# Fitting a nanobody to a DUF2513 domain-containing protein

A helical protein surface that mixes charged and nonpolar side chains poses a double problem. A binder gains by covering the greasy parts, but any polar group it buries along the way loses its water and needs a new partner. Here a nanobody of 125 residues faces such a surface on a DUF2513 domain-containing protein from Rhodobacterales.

Target sequence: MPKRDLERLRAILFKAESIDINEDDYVSGYIDMMSDLSAEDAYQLLLMRDAGLIEGKDAGLGLFRITNAGHDFLDAVRDEGIWEKTKSRIVKAGGSATLDVVKEIAVSLISRAVLG

Starting nanobody: QVQLQESGGGTVQPGGSLKLSCSAAPERTSSIIAMGWFRQAPGQEREFVAGIIWVGSQTYYADSVKGRFTISRDNAMNAVYLQMNSVKAEDTAVYYCAAVTNVRNGVGADAYDYWGQGTQVTVSS

This is the structural model for those sequences.
Amino acid sequence: MPKRDLERLRAILFKAESIDINEDDYVSGYIDMMSDLSAEDAYQLLLMRDAGLIEGKDAGLGLFRITNAGHDFLDAVRDEGIWEKTKSRIVKAGGSATLDVVKEIAVSLISRAVLG
Amino acid sequence: QVQLQESGGGTVQPGGSLKLSCSAAPERTSSIIAMGWFRQAPGQEREFVAGIIWVGSQTYYADSVKGRFTISRDNAMNAVYLQMNSVKAEDTAVYYCAAVTNVRNGVGADAYDYWGQGTQVTVSS
Repeated sequence: MPKRDLERLRAILFKAESIDINEDDYVSGYIDMMSDLSAEDAYQLLLMRDAGLIEGKDAGLGLFRITNAGHDFLDAVRDEGIWEKTKSRIVKAGGSATLDVVKEIAVSLISRAVLG
Repeated sequence: QVQLQESGGGTVQPGGSLKLSCSAAPERTSSIIAMGWFRQAPGQEREFVAGIIWVGSQTYYADSVKGRFTISRDNAMNAVYLQMNSVKAEDTAVYYCAAVTNVRNGVGADAYDYWGQGTQVTVSS
């Protein structure tokens, strides 16, 4: 049974962010990731859609756009230092967290770093 | 490497308004985690004024400016603005824009790894 895999999920979002929208189909805003999609990757995409981080009827097939919430999530966990500390906090709290809680932890860590 | 350029400084009457701008270049990607404004009056230590975290555009203010100053960002560019309203003589200082691109090096002001040259704001009657 596939599981939520935060590392894989984060890597997929970075990859998706690097893929250009086709100018001929810019109205949808969708990217196409179908050719490089493993079953584990497809499962993470479905979890991200469930959480509102991506949008698309065929997101599990690799056709989707990143939502504003998805961009906010990616921005929160983009810095490697923040990401490592976020994972450590999740492990200390029992090893599991929803994607919303992951983002909240990352933002809290950023706030503490920049505000003291 | 990020280069920060402040603009908009000048002289303003007490109770007046002024808007400062800061742009980051050549940074075109999202390596910036946060940006902020600091200020330093002659003979004083540099102090935090306002900051904005890129995620969700969450903002923070020093108590001395809360309710009078507003920090904002341009969603399409790596730029931030400081709207200064109801200014007081004590707001006279050189204002510095600063950016955080990673968090491994410190907290507070030490977390800011890039700094602009500063722009003078003078509040005089």

Residues are numbered sequentially along each chain, with no antibody numbering scheme. Every structure and binding effect described here is computed, and none is measured.

Each round alters the best design so far, called the reference, and is compared with it. The first reference is the starting nanobody, which cannot be placed on the target with any confidence.

## Round 1: A34->D

The binder's A34, in CDR1, trades a methyl group for a carboxylate. With no reliable pose, the alanine has no contacts to assign.

The variant looks like a worse binder than the reference in the prediction, and is dropped. It has no dependable pose either, so contacts cannot explain the decline. A charge may be awkward here, at the end of CDR1.

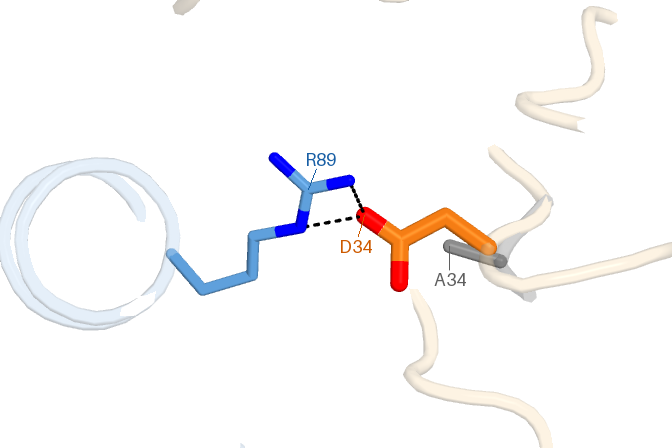
A34->D near target R89, with the old binder laid onto the new pose; close-ups show old side chains in gray, new ones in orange and target residues in blue. Throughout, dashed lines are the polar contacts of just the one model drawn; the discussion ignores those that don't recur across predictions.

## Round 2: V103->Y and G108->H

Two changes put aromatic rings into the binder's CDR3. Neither V103 nor G108 has an established partner on the target.

The computed outcome for binding is essentially no change, and neither is kept. The pose remains uncertain, and the pair cannot tell us whether each change is neutral or one offsets the other.

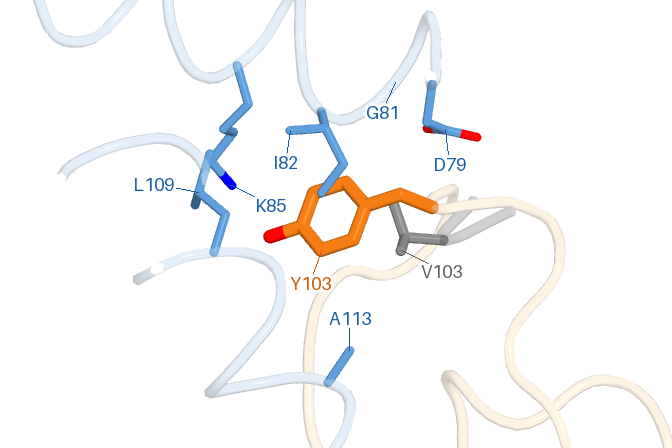
V103->Y with target D79, G81, I82, K85, L109 and A113.

## Round 3: N102->K

The binder's N102, also in CDR3 and without known contacts, becomes a longer, positively charged lysine.

Predicted affinity is about unaltered, so the reference stays. The added charge does not settle the nanobody on any site.

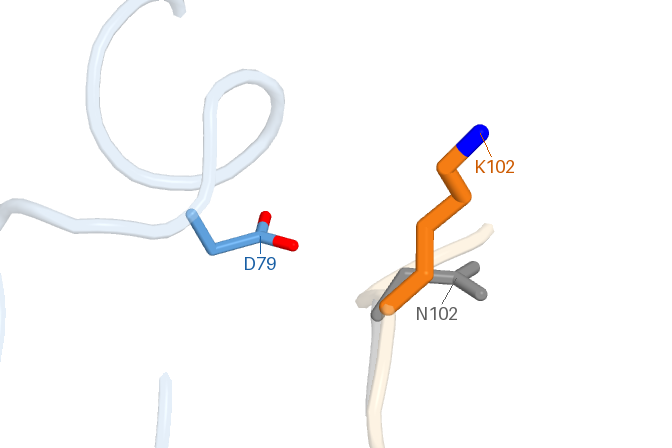
N102->K with target D79.

## Round 4: G51->V

At the start of the binder's CDR2, G51 acquires a branched, nonpolar side chain. The glycine has no assignable contacts.

When G51->V is introduced, predicted binding improves, and the variant becomes the reference. A credible pose now appears, with V51 against the target's V114, near the end of the last helix. Valine probably supplies a greasy surface that glycine lacks, and it may also stiffen the strand leading into CDR2.

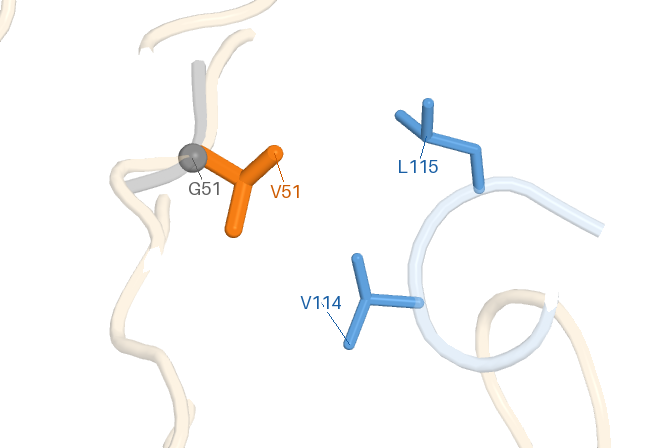
G51->V with target V114 and L115.

## Round 5: G108->R

The binder's G108 in CDR3 forms a backbone-to-backbone hydrogen bond with target A113. Arginine puts a long, charged side chain at this position.

Set against the reference, the variant is predicted to bind far more weakly, and it is discarded. The pose is no longer trustworthy. A backbone bond requires close approach, which arginine plausibly obstructs, and its charge may also be unwelcome near target R112.

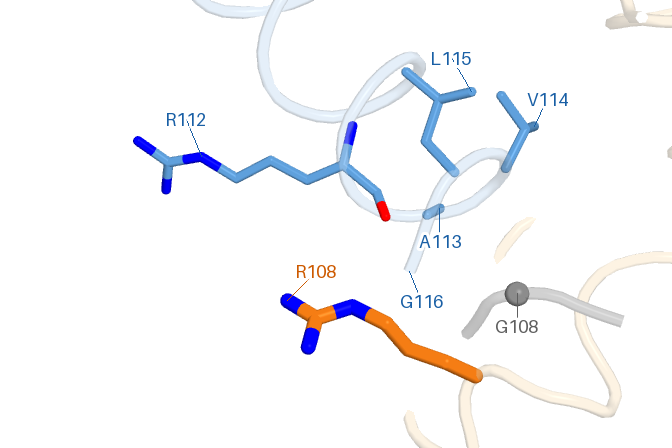
G108->R, laid onto the earlier design's pose, with target R112, A113, V114, L115 and G116.

## Round 6: G108->W

The same binder glycine, bonded to the backbone of target A113, now becomes a large, uncharged tryptophan.

This variant looks like a worse binder in the model, so G108 stays. Again no convincing pose survives. Since tryptophan carries no charge, bulk or an unsuitable backbone preference is the likelier problem shared with arginine.

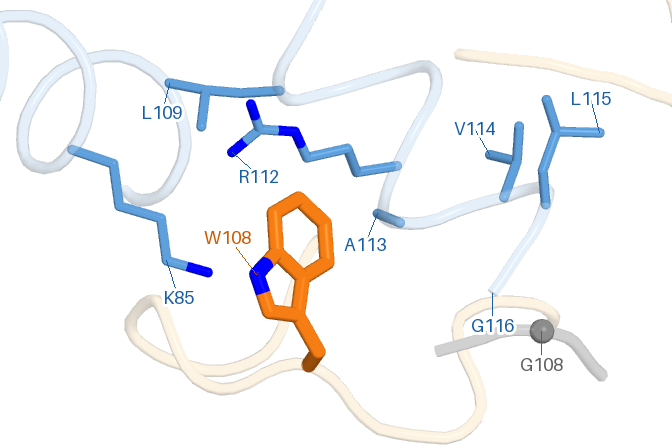
G108->W, laid onto the earlier design's pose, with target K85, L109 and R112 through G116.

## Round 7: S30->E

The binder's S30 in CDR1 only grazes target R78. Glutamate brings a negative charge that could in principle pair with an arginine.

The expected outcome for binding is no real change, and serine is retained. E30 makes no lasting contact with the target. At the edge of the interface, water may satisfy both charges well enough that they have little reason to meet.

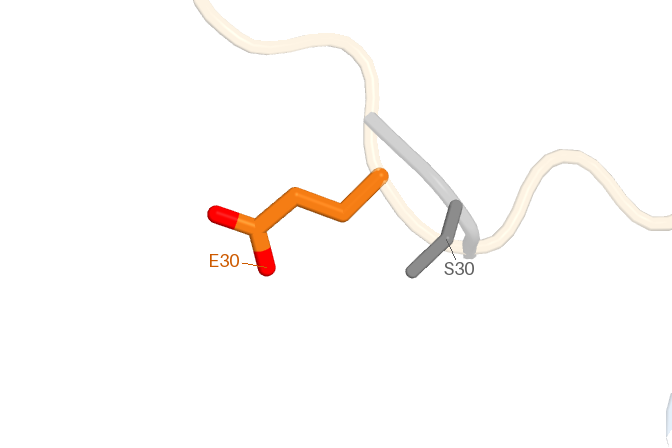
S30->E, with no target residue close enough to be drawn.

## Round 8: S30->Q

The binder's S30, with its faint contact to target R78, is replaced by glutamine, which is about as long as glutamate but neutral.

Computed affinity is much the same, and the change is not kept. Q30 does lie against R78 and forms a backbone hydrogen bond to it. Such exposed contacts probably do little more than replace interactions with water.

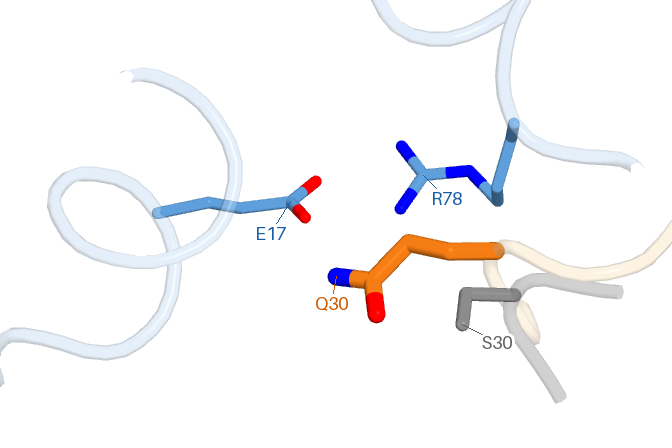
S30->Q with target E17 and R78.

## Round 9: Y112->F

The binder's Y112 in CDR3 rests on target V114 and hydrogen-bonds to its backbone. Phenylalanine keeps the ring and removes the hydroxyl.

With this change, modelled binding is weakened, and tyrosine stays. F112 still meets V114, but the hydrogen bond is gone. Elsewhere, binder F48 loses target L115 and binder I53 loses target S111. In this reference, the hydroxyl seems to help hold the end of the helix in place.

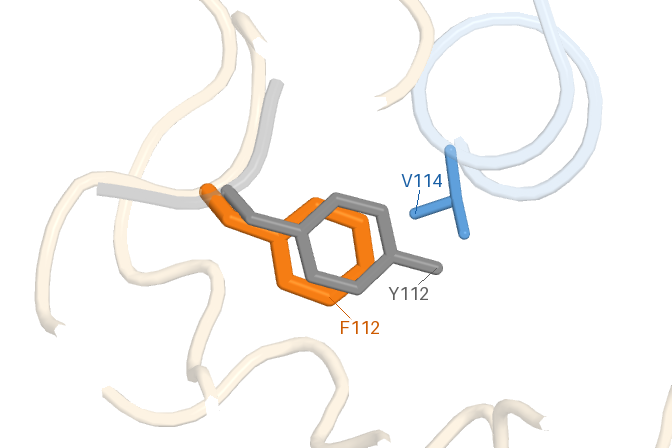
Y112->F with target V114.

## Round 10: V103->Y

The binder's V103 in CDR3 makes a backbone hydrogen bond to target D79 and touches I82 and A113. Tyrosine is now tried alone, in a design that carries V51.

The variant is predicted to bind more tightly than the reference, and takes its place. Y103 keeps the bond to D79 and lies against target G81, I82, K85 and L109. Binder A111 gains target A113, while binder I53 and V100 lose V114 and binder V55 leaves D72.

With so much shifting, the gain may come from reseating the loop once the branched valine is gone, rather than from the ring itself. In round 2, the lack of a pose or the accompanying H108 may have hidden the effect.

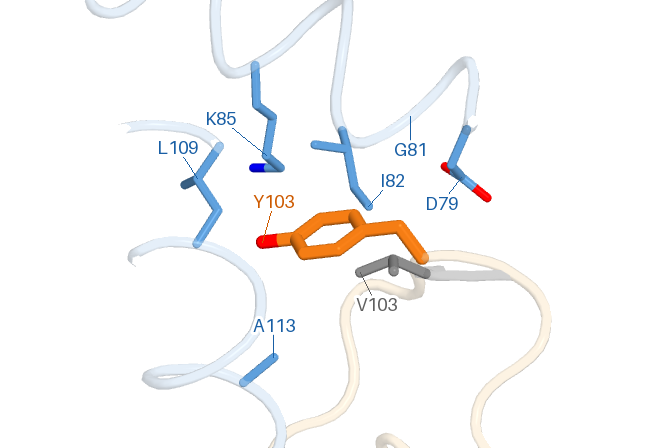
V103->Y with target D79, G81, I82, K85, L109 and A113.

## Round 11: V100->F and N102->K

Two binder residues in CDR3 change together. V100 barely reaches target V114, and N102 only brushes target D79.

The pair looks like a better binder in the prediction, and both changes are carried forward. F100 covers target I110, A113 and V114, whereas K102 remains as marginal to D79 as the asparagine was. Binder V55 regains target D72, and Y103 loses L109.

A ring filling space against the nonpolar face of the helix is an appealing explanation, but F100 is not tested alone, so the credit belongs to the pair.

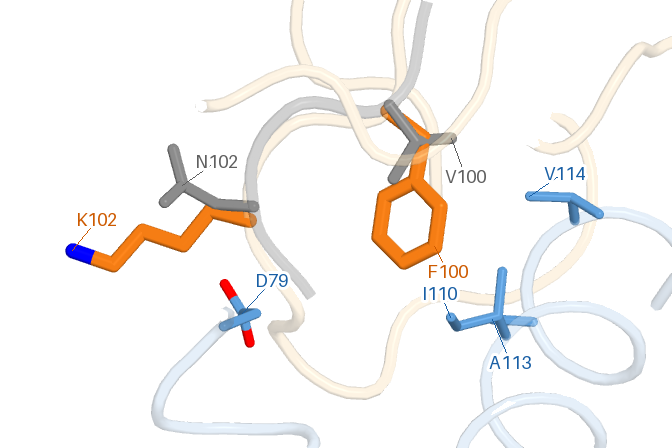
V100->F and N102->K with target D79, I110, A113 and V114.

## Round 12: I33->M

The binder's I33 in CDR1 sits against target D79 and I110. Methionine is also nonpolar, but longer, unbranched and more flexible.

The computed outcome is an improvement in binding, and M33 joins the reference. It keeps both contacts and adds target I82, probably because its reach lets it span the two isoleucines. Binder A111 picks up target V114. Meanwhile, binder Y60 loses target S111, and Y112 loses its hydrogen bond to the V114 backbone.

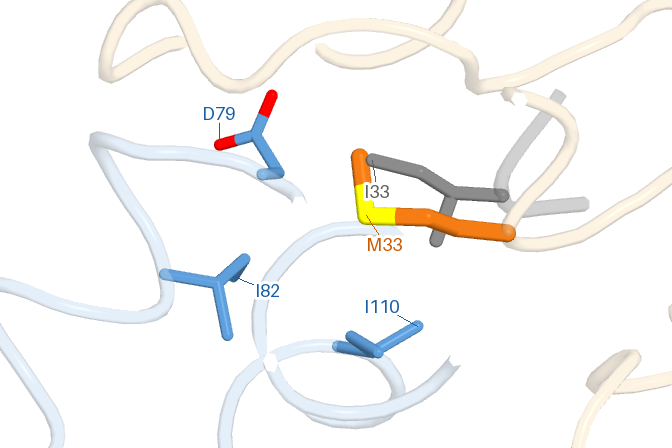
I33->M with target D79, I82 and I110.

## Round 13: K102->T

The binder's K102, only lightly in touch with target D79, becomes a short, neutral threonine.

Predicted affinity is effectively unaltered, and lysine remains. T102 makes the same glancing contact. The charge thus appears dispensable, which points to F100, without proving it, as the main contributor in round 11.

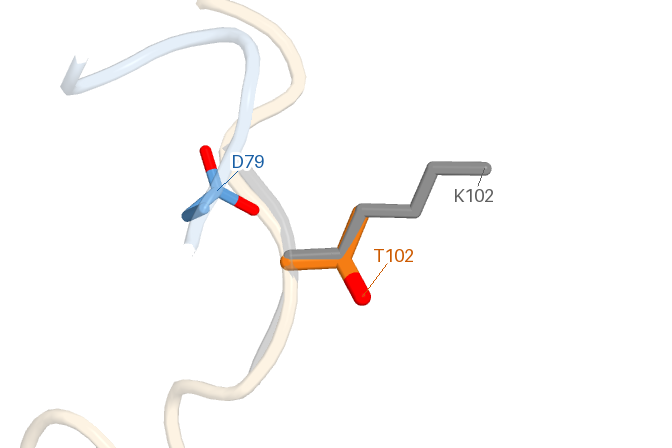
K102->T with target D79.

## Round 14: V107->L

The binder's V107 in CDR3 lies against G116, the last residue of the target sequence. Leucine adds one carbon.

When leucine is introduced, predicted binding is left essentially unchanged, so valine stays. L107 meets target A113 instead, and binder S30 settles against R78. Swapping one small nonpolar contact for another looks like an even trade.

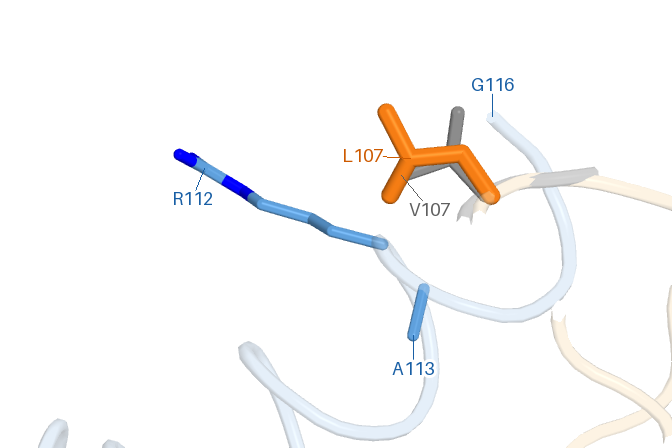
V107->L with target R112, A113 and G116.

## Round 15: G108->N

The binder's G108, still bonded backbone to backbone with target A113, is changed to asparagine.

In the model, variant and reference bind about the same, and glycine is retained. N108 preserves the hydrogen bond, although binder V107 loses target G116. Asparagine is smaller than arginine or tryptophan and readily adopts backbone shapes typical of glycine, which may explain the tolerance. The reference has also changed since those residues were tried, so the comparison is imperfect.

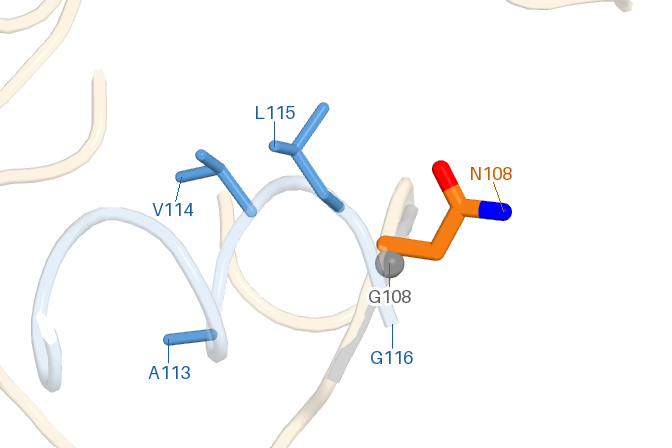
G108->N with target A113, V114, L115 and G116.

## Round 16: Y112->F

The binder's Y112 is again stripped of its hydroxyl. In the present reference, its only contact is packing against target V114.

The variant looks like neither a better nor a worse predicted binder, and is not adopted. F112 makes the same contact. The contrast with round 9 suggests that the hydroxyl matters only while it holds a hydrogen bond, and that bond disappeared in round 12.

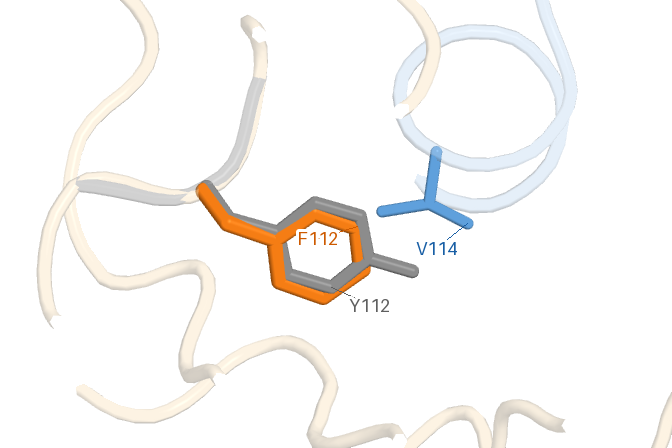
Y112->F with target V114.

## Round 17: Y103->A

The binder's Y103 bonds through its backbone to target D79 and rests on G81, I82 and K85. Alanine removes the whole ring.

The computed outcome for binding is no appreciable change, and tyrosine stays. A103 keeps the D79 bond and the G81 and I82 contacts, but not K85. Binder Y60 regains target S111, while A111 loses A113. The ring appears unnecessary here, consistent with round 10 having relieved an awkward fit of valine, though alanine and valine are never compared directly.

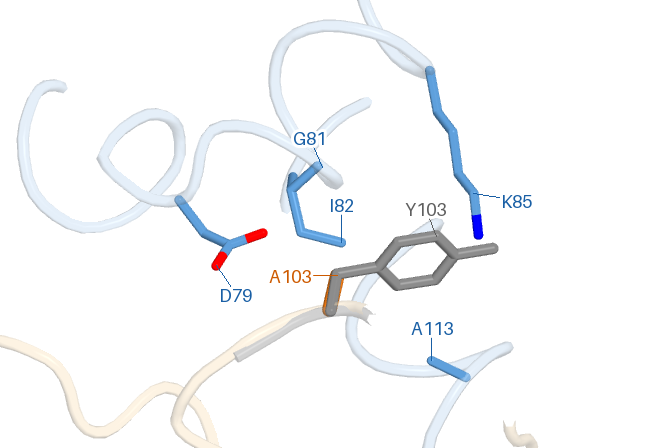
Y103->A with target D79, G81, I82, K85 and A113.

## What this target wants from a binder

The best design is the reference from round 12, carrying I33->M, G51->V, V100->F, N102->K and V103->Y. It is predicted to bind far better than the start, with a confidently modelled interface.

Final nanobody: QVQLQESGGGTVQPGGSLKLSCSAAPERTSSIMAMGWFRQAPGQEREFVAVIIWVGSQTYYADSVKGRFTISRDNAMNAVYLQMNSVKAEDTAVYYCAAFTKYRNGVGADAYDYWGQGTQVTVSS

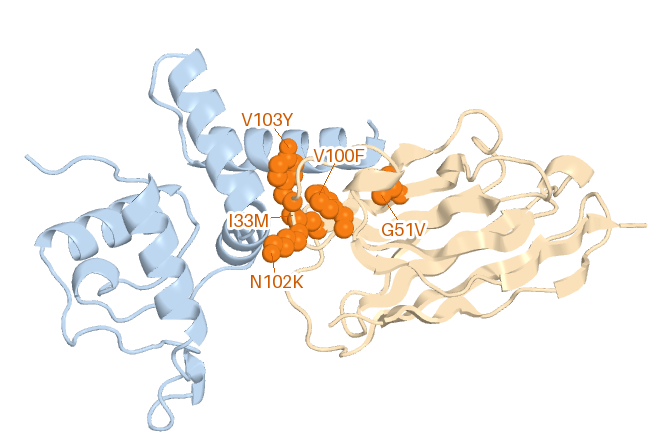
The whole final complex, with the target in pale blue, the binder in pale orange and side chains that differ from the start as orange spheres.

Above all, the predictions favor nonpolar cover for the target's I82 and its last helix, from I110 to L115. On the binder, that means valine at 51 against V114, a flexible methionine at 33 spanning I82 and I110, and probably an aromatic ring at 100. Around them, binder F48 and Y60 cover target L115, I53 meets I110 and S111, and A111 and Y112 rest on V114. Binder V55 touches target D72, D75, A76 and V107. Of these surrounding positions only 112 is varied, and its hydroxyl seems to count only when hydrogen-bonded.

Two backbone hydrogen bonds hold CDR3 in the model, from binder 103 to target D79 and from binder 108 to target A113. Tyrosine or alanine serves at 103, and glycine or asparagine at 108.

The predictions argue against arginine or tryptophan at binder position 108 and, on evidence from a design without a reliable pose, aspartate at 34. They show no clear reward for placing opposite charges near target R78 or D79 from binder positions 30 and 102. What they favor is close nonpolar packing that leaves the backbones room to meet.